The target is a NIPSNAP domain-containing protein from Actinomycetota, possibly a single domain of it.

Target sequence: MAIVQLRRYELVPGTMDDFVAWFPRIVPVRAQYGFEVLFAYADRERNEFTWAVRYDGDLAAYEAQLEVYNASPERAAVFEGQPQRVATMHLALVDPVA

Starting nanobody (numbered sequentially along the chain): QVQLAESGGGLVQPGGSLRLSCSASGGNKTIYRMGWYRQAPGKQRELVASILEDEFIVTNYADSVKGRFTISRDNVEKRVYLEMNNLKPEDTAVYYCNAESWSLDYWGQGTQVTVSS

Computed backbone of the complex, before any changes:
Amino acid sequence: MAIVQLRRYELVPGTMDDFVAWFPRIVPVRAQYGFEVLFAYADRERNEFTWAVRYDGDLAAYEAQLEVYNASPERAAVFEGQPQRVATMHLALVDPVA
Amino acid sequence: QVQLAESGGGLVQPGGSLRLSCSASGGNKTIYRMGWYRQAPGKQRELVASILEDEFIVTNYADSVKGRFTISRDNVEKRVYLEMNNLKPEDTAVYYCNAESWSLDYWGQGTQVTVSS
């Protein structure tokens, strides 16, 4: 059983380059806690950033591990000193089709 | 199940301040957005402020409260606060704590805020 979360952001105007430069620092921390980043794409025309994570487990296991990750010092270190670049978030649990 | 408990409401004079608190307990549900809605007599419930907790902290405010209200979150305690300053009679309403977990919304019972001279 696997959980896939799709994450779609509208960024604060003018922040895409800084966001893209910073974002890869999240990937190894996500992986350390069992979250595989499947893709991450910048849509510069619409100023949107879309990415997805996969977790091997059921929803309860996913939610428990997400709580551990969110409280982790490694995640806190990645976000330390970072300005707010995300204006809107759309989060969904999705089914892979292909 | 997630249970929400509000506190901090009351009667205050115009220009005064209140701090609302809401704690979430129970269940294993991930709560990615918490916030405050309010409902005045004869009006529909409206968003006052929300805070999205995930990779980022994103806050939103109703135009009528910007600069006067501040939402904040205690990540350790799963608690959200609404600091309300320079209160006006039109802020009088029942304030409801809200929490979102995927497709499920959870609501508190509400706390009355009354701003009257």
């Amino acid at each position: 059983m696997a959980i896939v979360q799709l994450r779609r952001y509208e960024l604060v105007p003018g922040t895409m380059d800084d966001f893209v430069a910073w974002f890869p620092r999240i990937v190894p921390v996500r992986a350390q806690y069992g979250f595989e980043v499947l893709f991450a794409y910048a849509d510069r025309e619409r100023n949107e950033f879309t990415w997805a994570v996969r977790y091997d487990g059921d929803l309860a296991a996913y939610e428990a591990q997400l709580e551990v990750y969110n409280a982790s010092p490694e995640r806190a270190a990645v976000f330390e000193g970072q300005p707010q670049r995300v204006a809107t978030m759309h989060l969904a649990l999705v089914d892979p089709v292909a | 199940q997630v249970q929400l408990a509000e506190s901090g409401g009351g009667l205050v004079q115009p220009g005064g301040s209140l701090r609302l608190s809401c704690s979430a307990s129970g269940g294993n549900k991930t709560i990615y957005r918490m916030g405050w809605y309010r409902q005045a007599p004869g009006k529909q419930r409206e968003l006052v402020a929300s805070i999205l907790e995930d990779e980022f902290i994103v806050t939103n405010y109703a135009d009528s409260v910007k600069g006067r209200f501040t939402i904040s979150r205690d990540n350790v305690e799963k608690r959200v606060y609404l600091e309300m300053n320079n209160l006006k009679p039109e802020d009088t309403a029942v304030y409801y704590c809200n929490a979102e977990s995927w497709s499920l919304d959870y609501w508190g019972q509400g706390t009355q805020v009354t701003v009257s001279s």

All structures and binding outcomes here were predicted by computation, and none was measured.

## Step 1: W102F

W102, in the binder's CDR3, had no assignable contacts because the starting design could not be placed reliably on the target. W102F left computed binding essentially unchanged. Placement remained uncertain, and the starting sequence stayed as the working design.

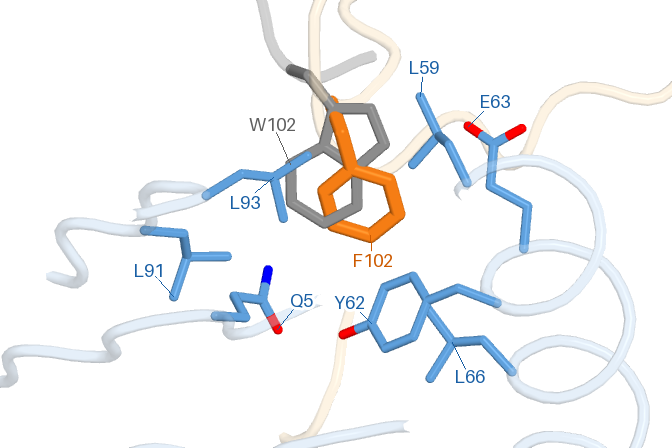
W102F near target Y62, E63 and L93, with the old side chain in gray, the new one in orange and target residues in blue. Each close-up shows one of several predicted models, with close polar atoms joined by dashes; some don't hold up in repeat predictions, and the text doesn't count them.

## Step 2: D54E/F56I

D54E/F56I lengthened an acid and removed an aromatic ring in CDR2, where neither residue had defined partners. The pair underperformed in silico and was dropped. No dependable pose was available to explain why.

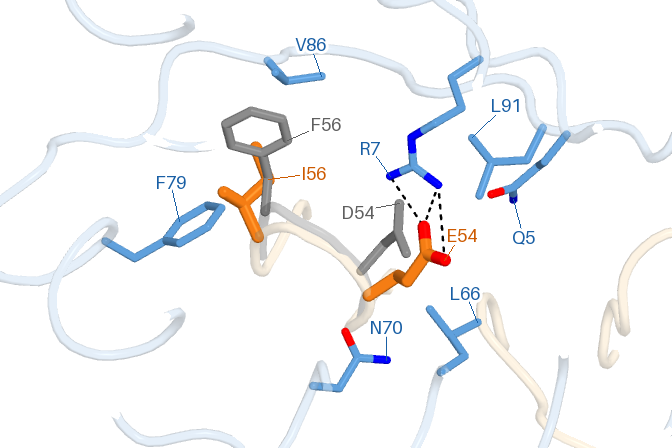
D54E/F56I with target R7, F79 and V86.

## Step 3: T30I/E55D

T30I/E55D replaced a CDR1 threonine and shortened a CDR2 acid, both still without known contacts. Computed binding rose sharply, and this became the working design.

A well-defined complex emerged. Binder I30 lay against target helix residues E63, L66 and E67, with a backbone hydrogen bond to E63. Binder D55 formed salt bridges with target R7, R30 and R75 and touched F79. A short carboxylate may fit this basic cluster especially well, although the contributions of the mutations were not separated.

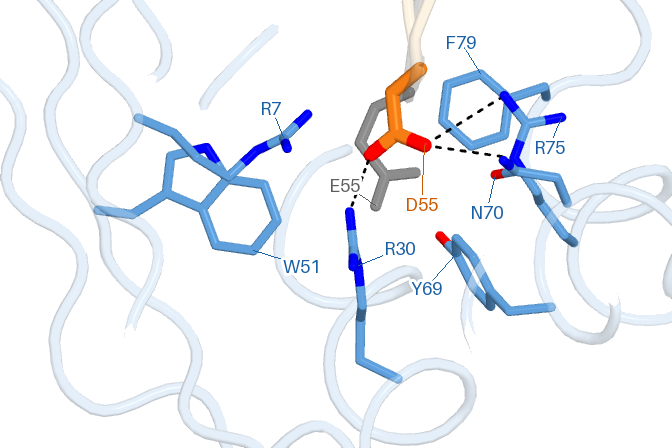
E55D among target R7, R30 and R75.

## Step 4: L52Y/V58I

L52Y/V58I enlarged CDR2 residues along a target strand, where binder L52 touched M89 and V58 touched A87 and M89. The result was a predicted loss, and the pair was discarded. Y52 kept its contact and I58 additionally reached target V86 and T88, so the contacts do not explain the decline.

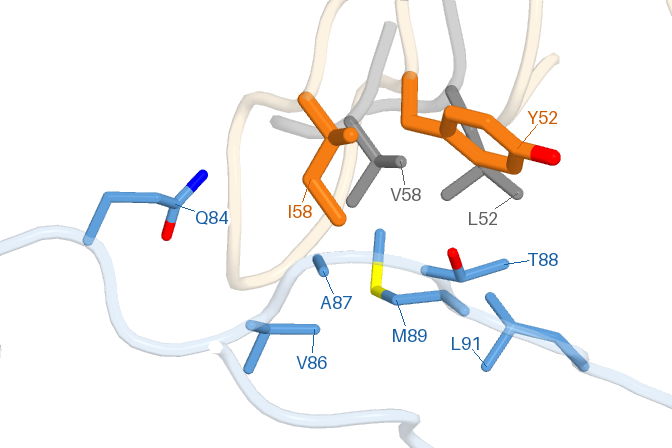
L52Y/V58I beside target A87, T88 and M89.

## Step 5: R33P/F56W

R33P/F56W altered binder R33, which grazed target M89, and F56, which occupied a largely hydrophobic pocket of target Y9, F19, W22, F79, Q84, V86 and M89. Computed binding went down, so the working design stood.

W56 retained the pocket contacts and P33 met target L91, but the pose shifted. Despite some new contacts elsewhere, binder I30 lost its hydrogen bond to target E63 and its contact with L66. Either the larger ring or the proline's backbone constraint could have moved the loops.

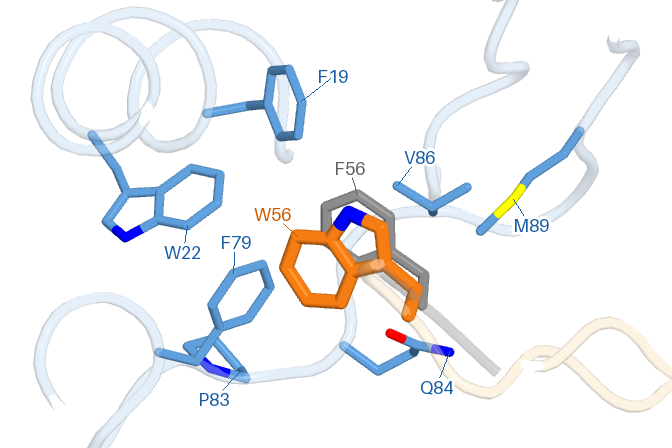
F56W with target F19, W22 and F79.

## Step 6: I57V

I57V trimmed a CDR2 residue whose backbone hydrogen-bonded to target Q84. The variant performed comparably in silico and was not adopted. V57 kept the bond, as might be expected for a main-chain interaction.

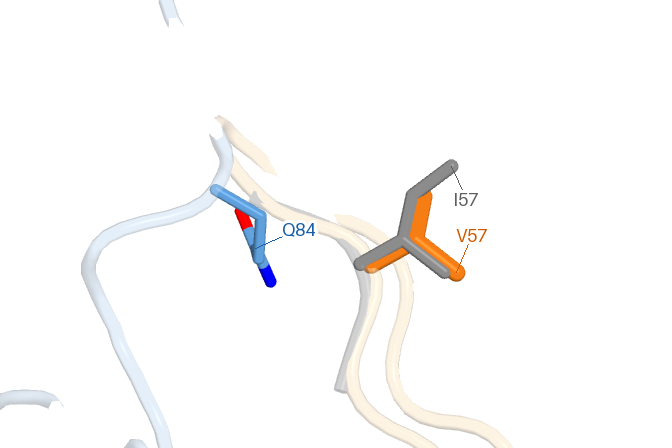
I57V next to target Q84.

## Step 7: L52R/F56L

L52R/F56L put a charge at the binder position touching target M89 and an aliphatic side chain in place of the pocket ring. A large predicted loss ruled the pair out. No reliable pose remained, perhaps because arginine suits the nonpolar surface poorly, leucine underfills the pocket, or both.

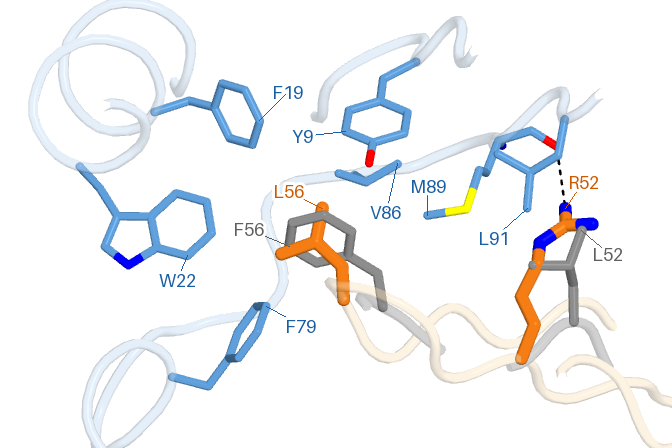
L52R/F56L with target W22, F79 and M89.

## Step 8: K29T/D54Q

K29T/D54Q changed CDR1 residue K29, which brushed target E63, and CDR2 residue D54, which had a salt bridge to target R7, a backbone hydrogen bond to R75 and a contact with L91. Computed binding held steady, and neither mutation was kept. T29 stayed peripheral, while Q54 hydrogen-bonded to target Q5 and R7 and still touched L91. The charge at position 54 therefore appeared dispensable.

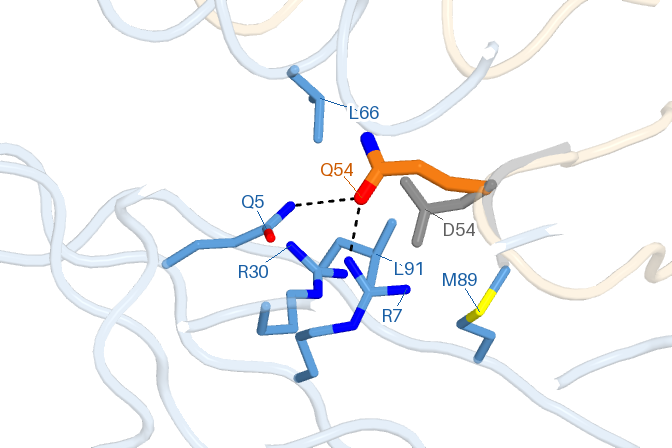
D54Q near target Q5, R7 and L91.

## Step 9: F56Y/I57L

F56Y/I57L added a hydroxyl to the binder's pocket ring and moved the side-chain branch of the residue bonded to target Q84. This variant underperformed badly in silico and was rejected. It could not be placed with confidence. Burying a hydroxyl may be costly, though leucine could also have disturbed the loop.

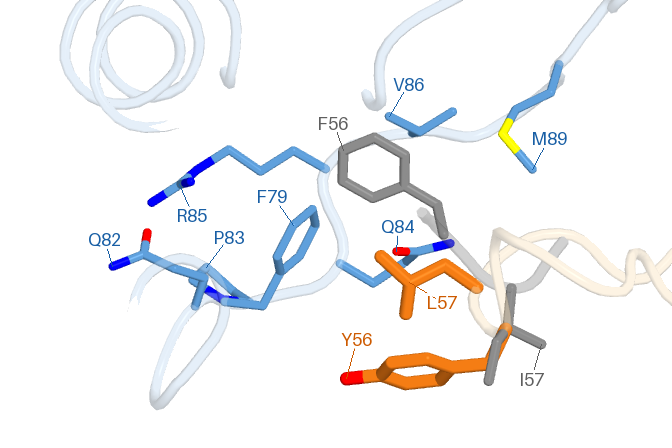
F56Y/I57L overlaid on the earlier pose, near target F79, Q84 and V86.

## Step 10: K29V

K29V removed the binder lysine that skimmed target E63. There was no appreciable predicted change, and K29 was retained. V29 made the same marginal contact amid small rearrangements at binder I30 and W102, suggesting that this side chain contributes little.

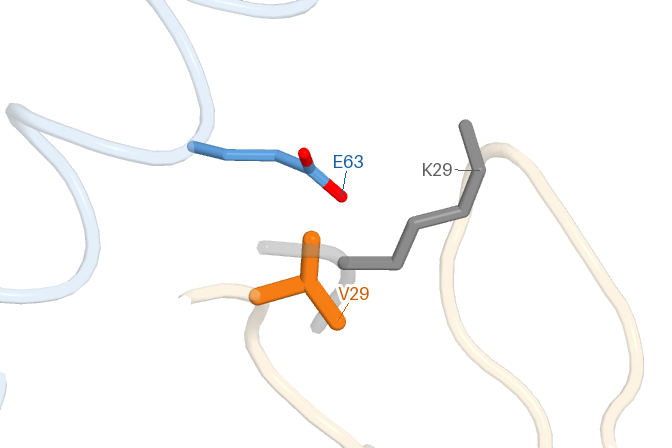
K29V beside target E63.

## Step 11: D54E/W102F

D54E/W102F extended the binder acid that contacted target R7, R75 and L91, and replaced the tryptophan that touched target Q5, Y62 and L93 and hydrogen-bonded to E63. Computed binding fell, and the pair was set aside. E54 kept the polar interactions but left L91, while F102 touched only E63 and L93, without the hydrogen bond. Reduced packing at either site might account for the drop.

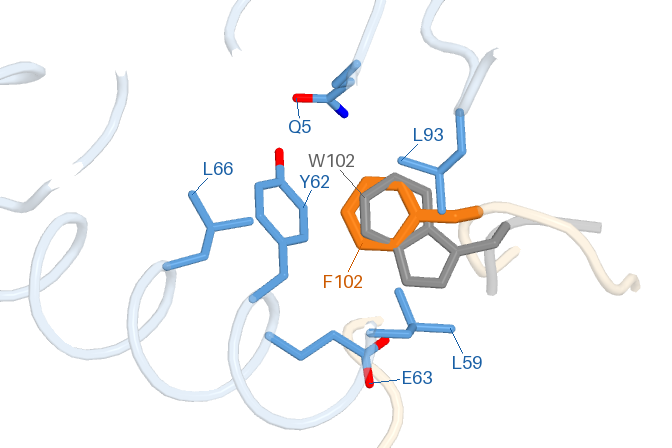
W102F with target Y62, E63 and L93.

## Step 12: I30D/D55V

I30D/D55V made the binder residue against the target's E63–E67 helix segment acidic, and the one in its arginine cluster hydrophobic. The predicted loss was severe, and the working design was unchanged. The complex was no longer well defined. Aspartate would plausibly be repelled by the glutamates, and valine cannot form salt bridges.

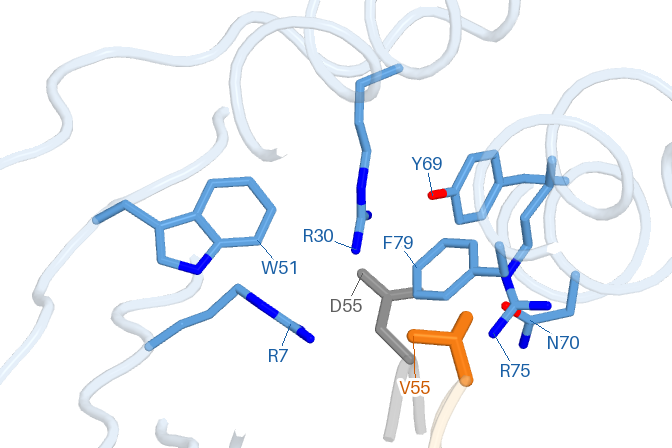
D55V superimposed on the earlier pose, among target R7, R30 and R75.

## Step 13: I30P/I57L

I30P/I57L changed the binder residues whose backbones bonded to target E63 and Q84, respectively. Computed binding dropped steeply, and both mutations were discarded. No trustworthy pose was found. Proline lacks an amide hydrogen and could disrupt the E63 bond, but I57L, shared with step 9, was also suspect.

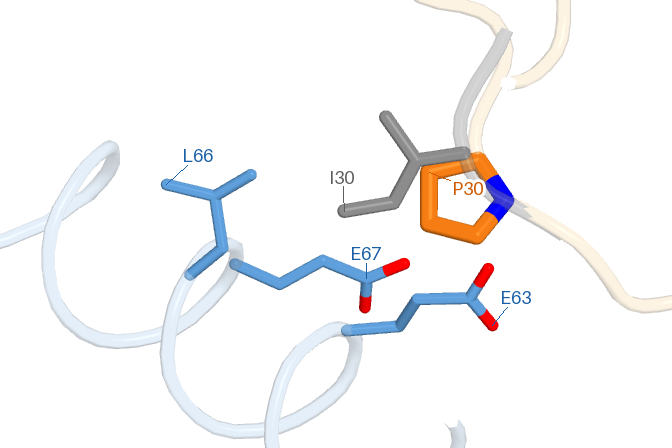
I30P near target E63, L66 and E67.

## Step 14: Y32L/W102F

Y32L/W102F replaced a CDR1 tyrosine resting on target L91 and the tryptophan contacting target Q5, Y62, E63 and L93. The variant outperformed the working design in silico and succeeded it.

L32 only grazed L91. F102 gave up Q5 and the E63 hydrogen bond but nestled against target L59, Y62, E63, L66 and L93, and binder D55 gained a hydrogen bond to target Y69. Since F102 packed less extensively in step 11, the smaller residue at position 32 may have helped it settle, and neither mutation can be credited alone.

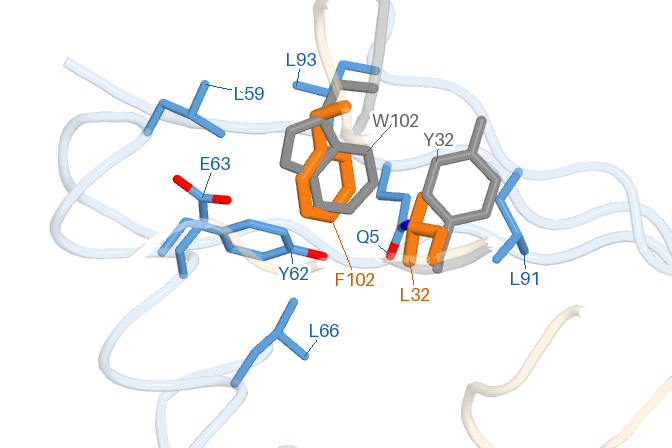
Y32L/W102F with target L59, Y62, L66 and L91.

## Step 15: N28D/F56R

N28D/F56R introduced charges at CDR1 residue N28, at the fringe of target E63, and at the binder's pocket phenylalanine. A large predicted loss followed, and neither was carried forward. The pose became uncertain, plausibly from forcing arginine into nonpolar surroundings, though an acid near E63 could have contributed.

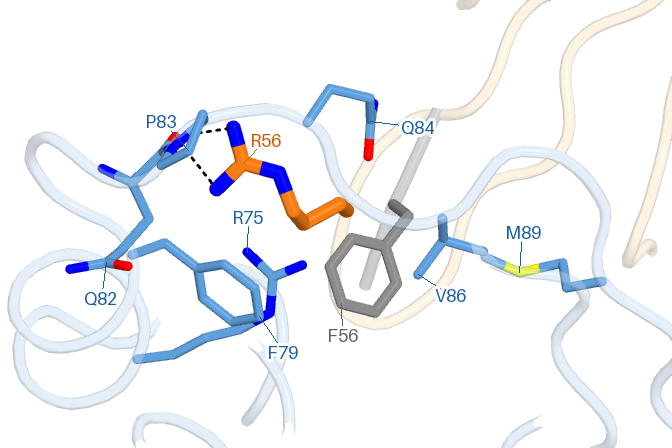
F56R near target R75, F79 and V86.

## Step 16: D55E/F102H

D55E/F102H restored the longer binder acid where D55 engaged target R7, R30, Y69, R75 and F79, and placed a polar ring where F102 met the patch around target L59 and L66. The pair fared far worse in silico and was abandoned. As with the earlier E55 designs, no reliable pose emerged. Glutamate may be too long for the site, although histidine may also have weakened the hydrophobic packing.

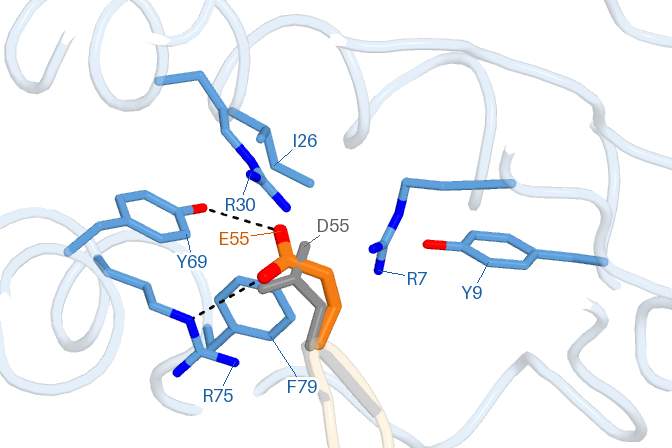
D55E with target R7, R30, Y69 and R75.

## Step 17: D54M

D54M removed the binder aspartate that paired with target R7, made a backbone hydrogen bond to R75 and touched M89 and L91. Computed binding went up, giving a new working design.

M54 lay against target R7, L66 and L91. Binder F102 picked up target Q5, while D55 lost its bond to Y69. Nonpolar packing here seemed to be worth more than the salt bridge, consistent with the earlier tolerance of glutamine.

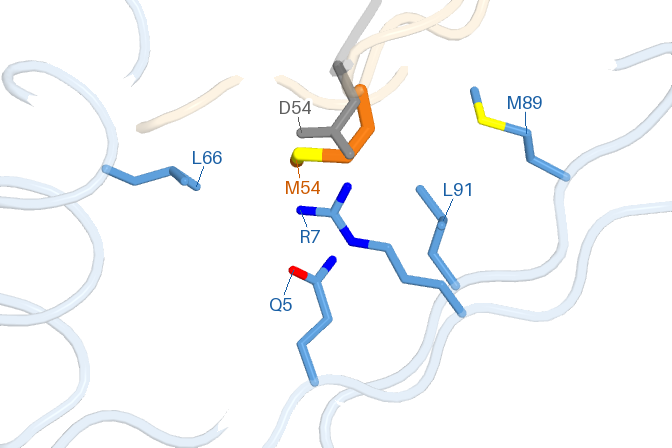
D54M against target R7, L66 and L91.

## Step 18: F56L

F56L alone replaced the binder ring in the pocket around target F19, W22 and F79. It produced a large predicted loss and was not kept. This mutation was enough to abolish the defined pose, probably because leucine cannot reproduce the ring's volume and aromatic packing.

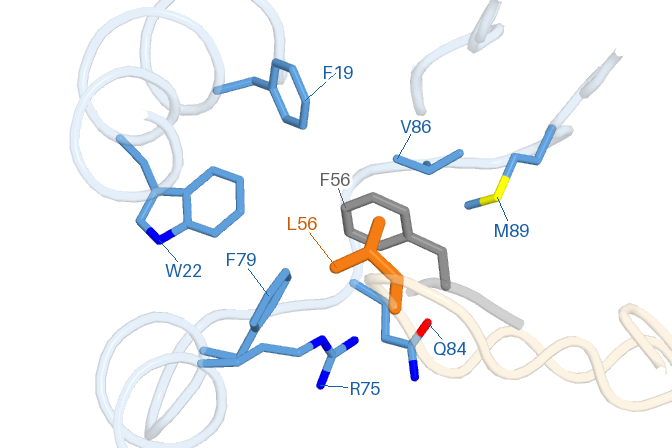
F56L with target F19, W22, F79 and M89.

## Final design and target preferences

The best design came from step 17 and carried T30I/Y32L/D54M/E55D/W102F. It far outperformed the starting nanobody in silico, with a confidently modelled interface.

Final sequence: QVQLAESGGGLVQPGGSLRLSCSASGGNKIILRMGWYRQAPGKQRELVASILEMDFIVTNYADSVKGRFTISRDNVEKRVYLEMNNLKPEDTAVYYCNAESFSLDYWGQGTQVTVSS

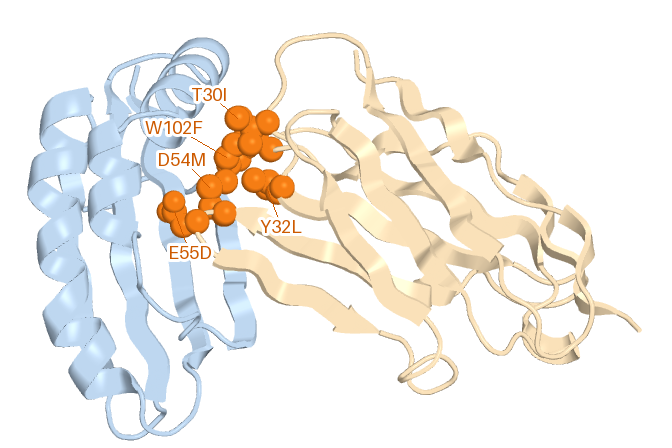
The final complex, with the target in pale blue, the binder in pale orange and side chains differing from the start as orange spheres.

The predictions favor an interface centered on CDR2, with phenylalanine at binder position 56 filling the target's F19/W22/F79 pocket and aspartate at 55 engaging target R7, R30 and R75. They prefer methionine to aspartate at 54, against target L66 and L91. Binder L52 and V58 cover the strand around target M89, and isoleucine or valine at 57 preserves the backbone bond to Q84. Beyond CDR2, they favor I30 against the helix bearing target E63 and, together with L32, F102 on the target's L59/Y62/L66/L93 patch. Binder position 29 appears permissive.

The clearest mutation to avoid is F56L. Predicted binding also suffered with other replacements at binder position 56, glutamate or valine at 55, aspartate or proline at 30, larger residues at 52, leucine at 57 and histidine at 102, though these were introduced only in pairs and their individual costs remain uncertain.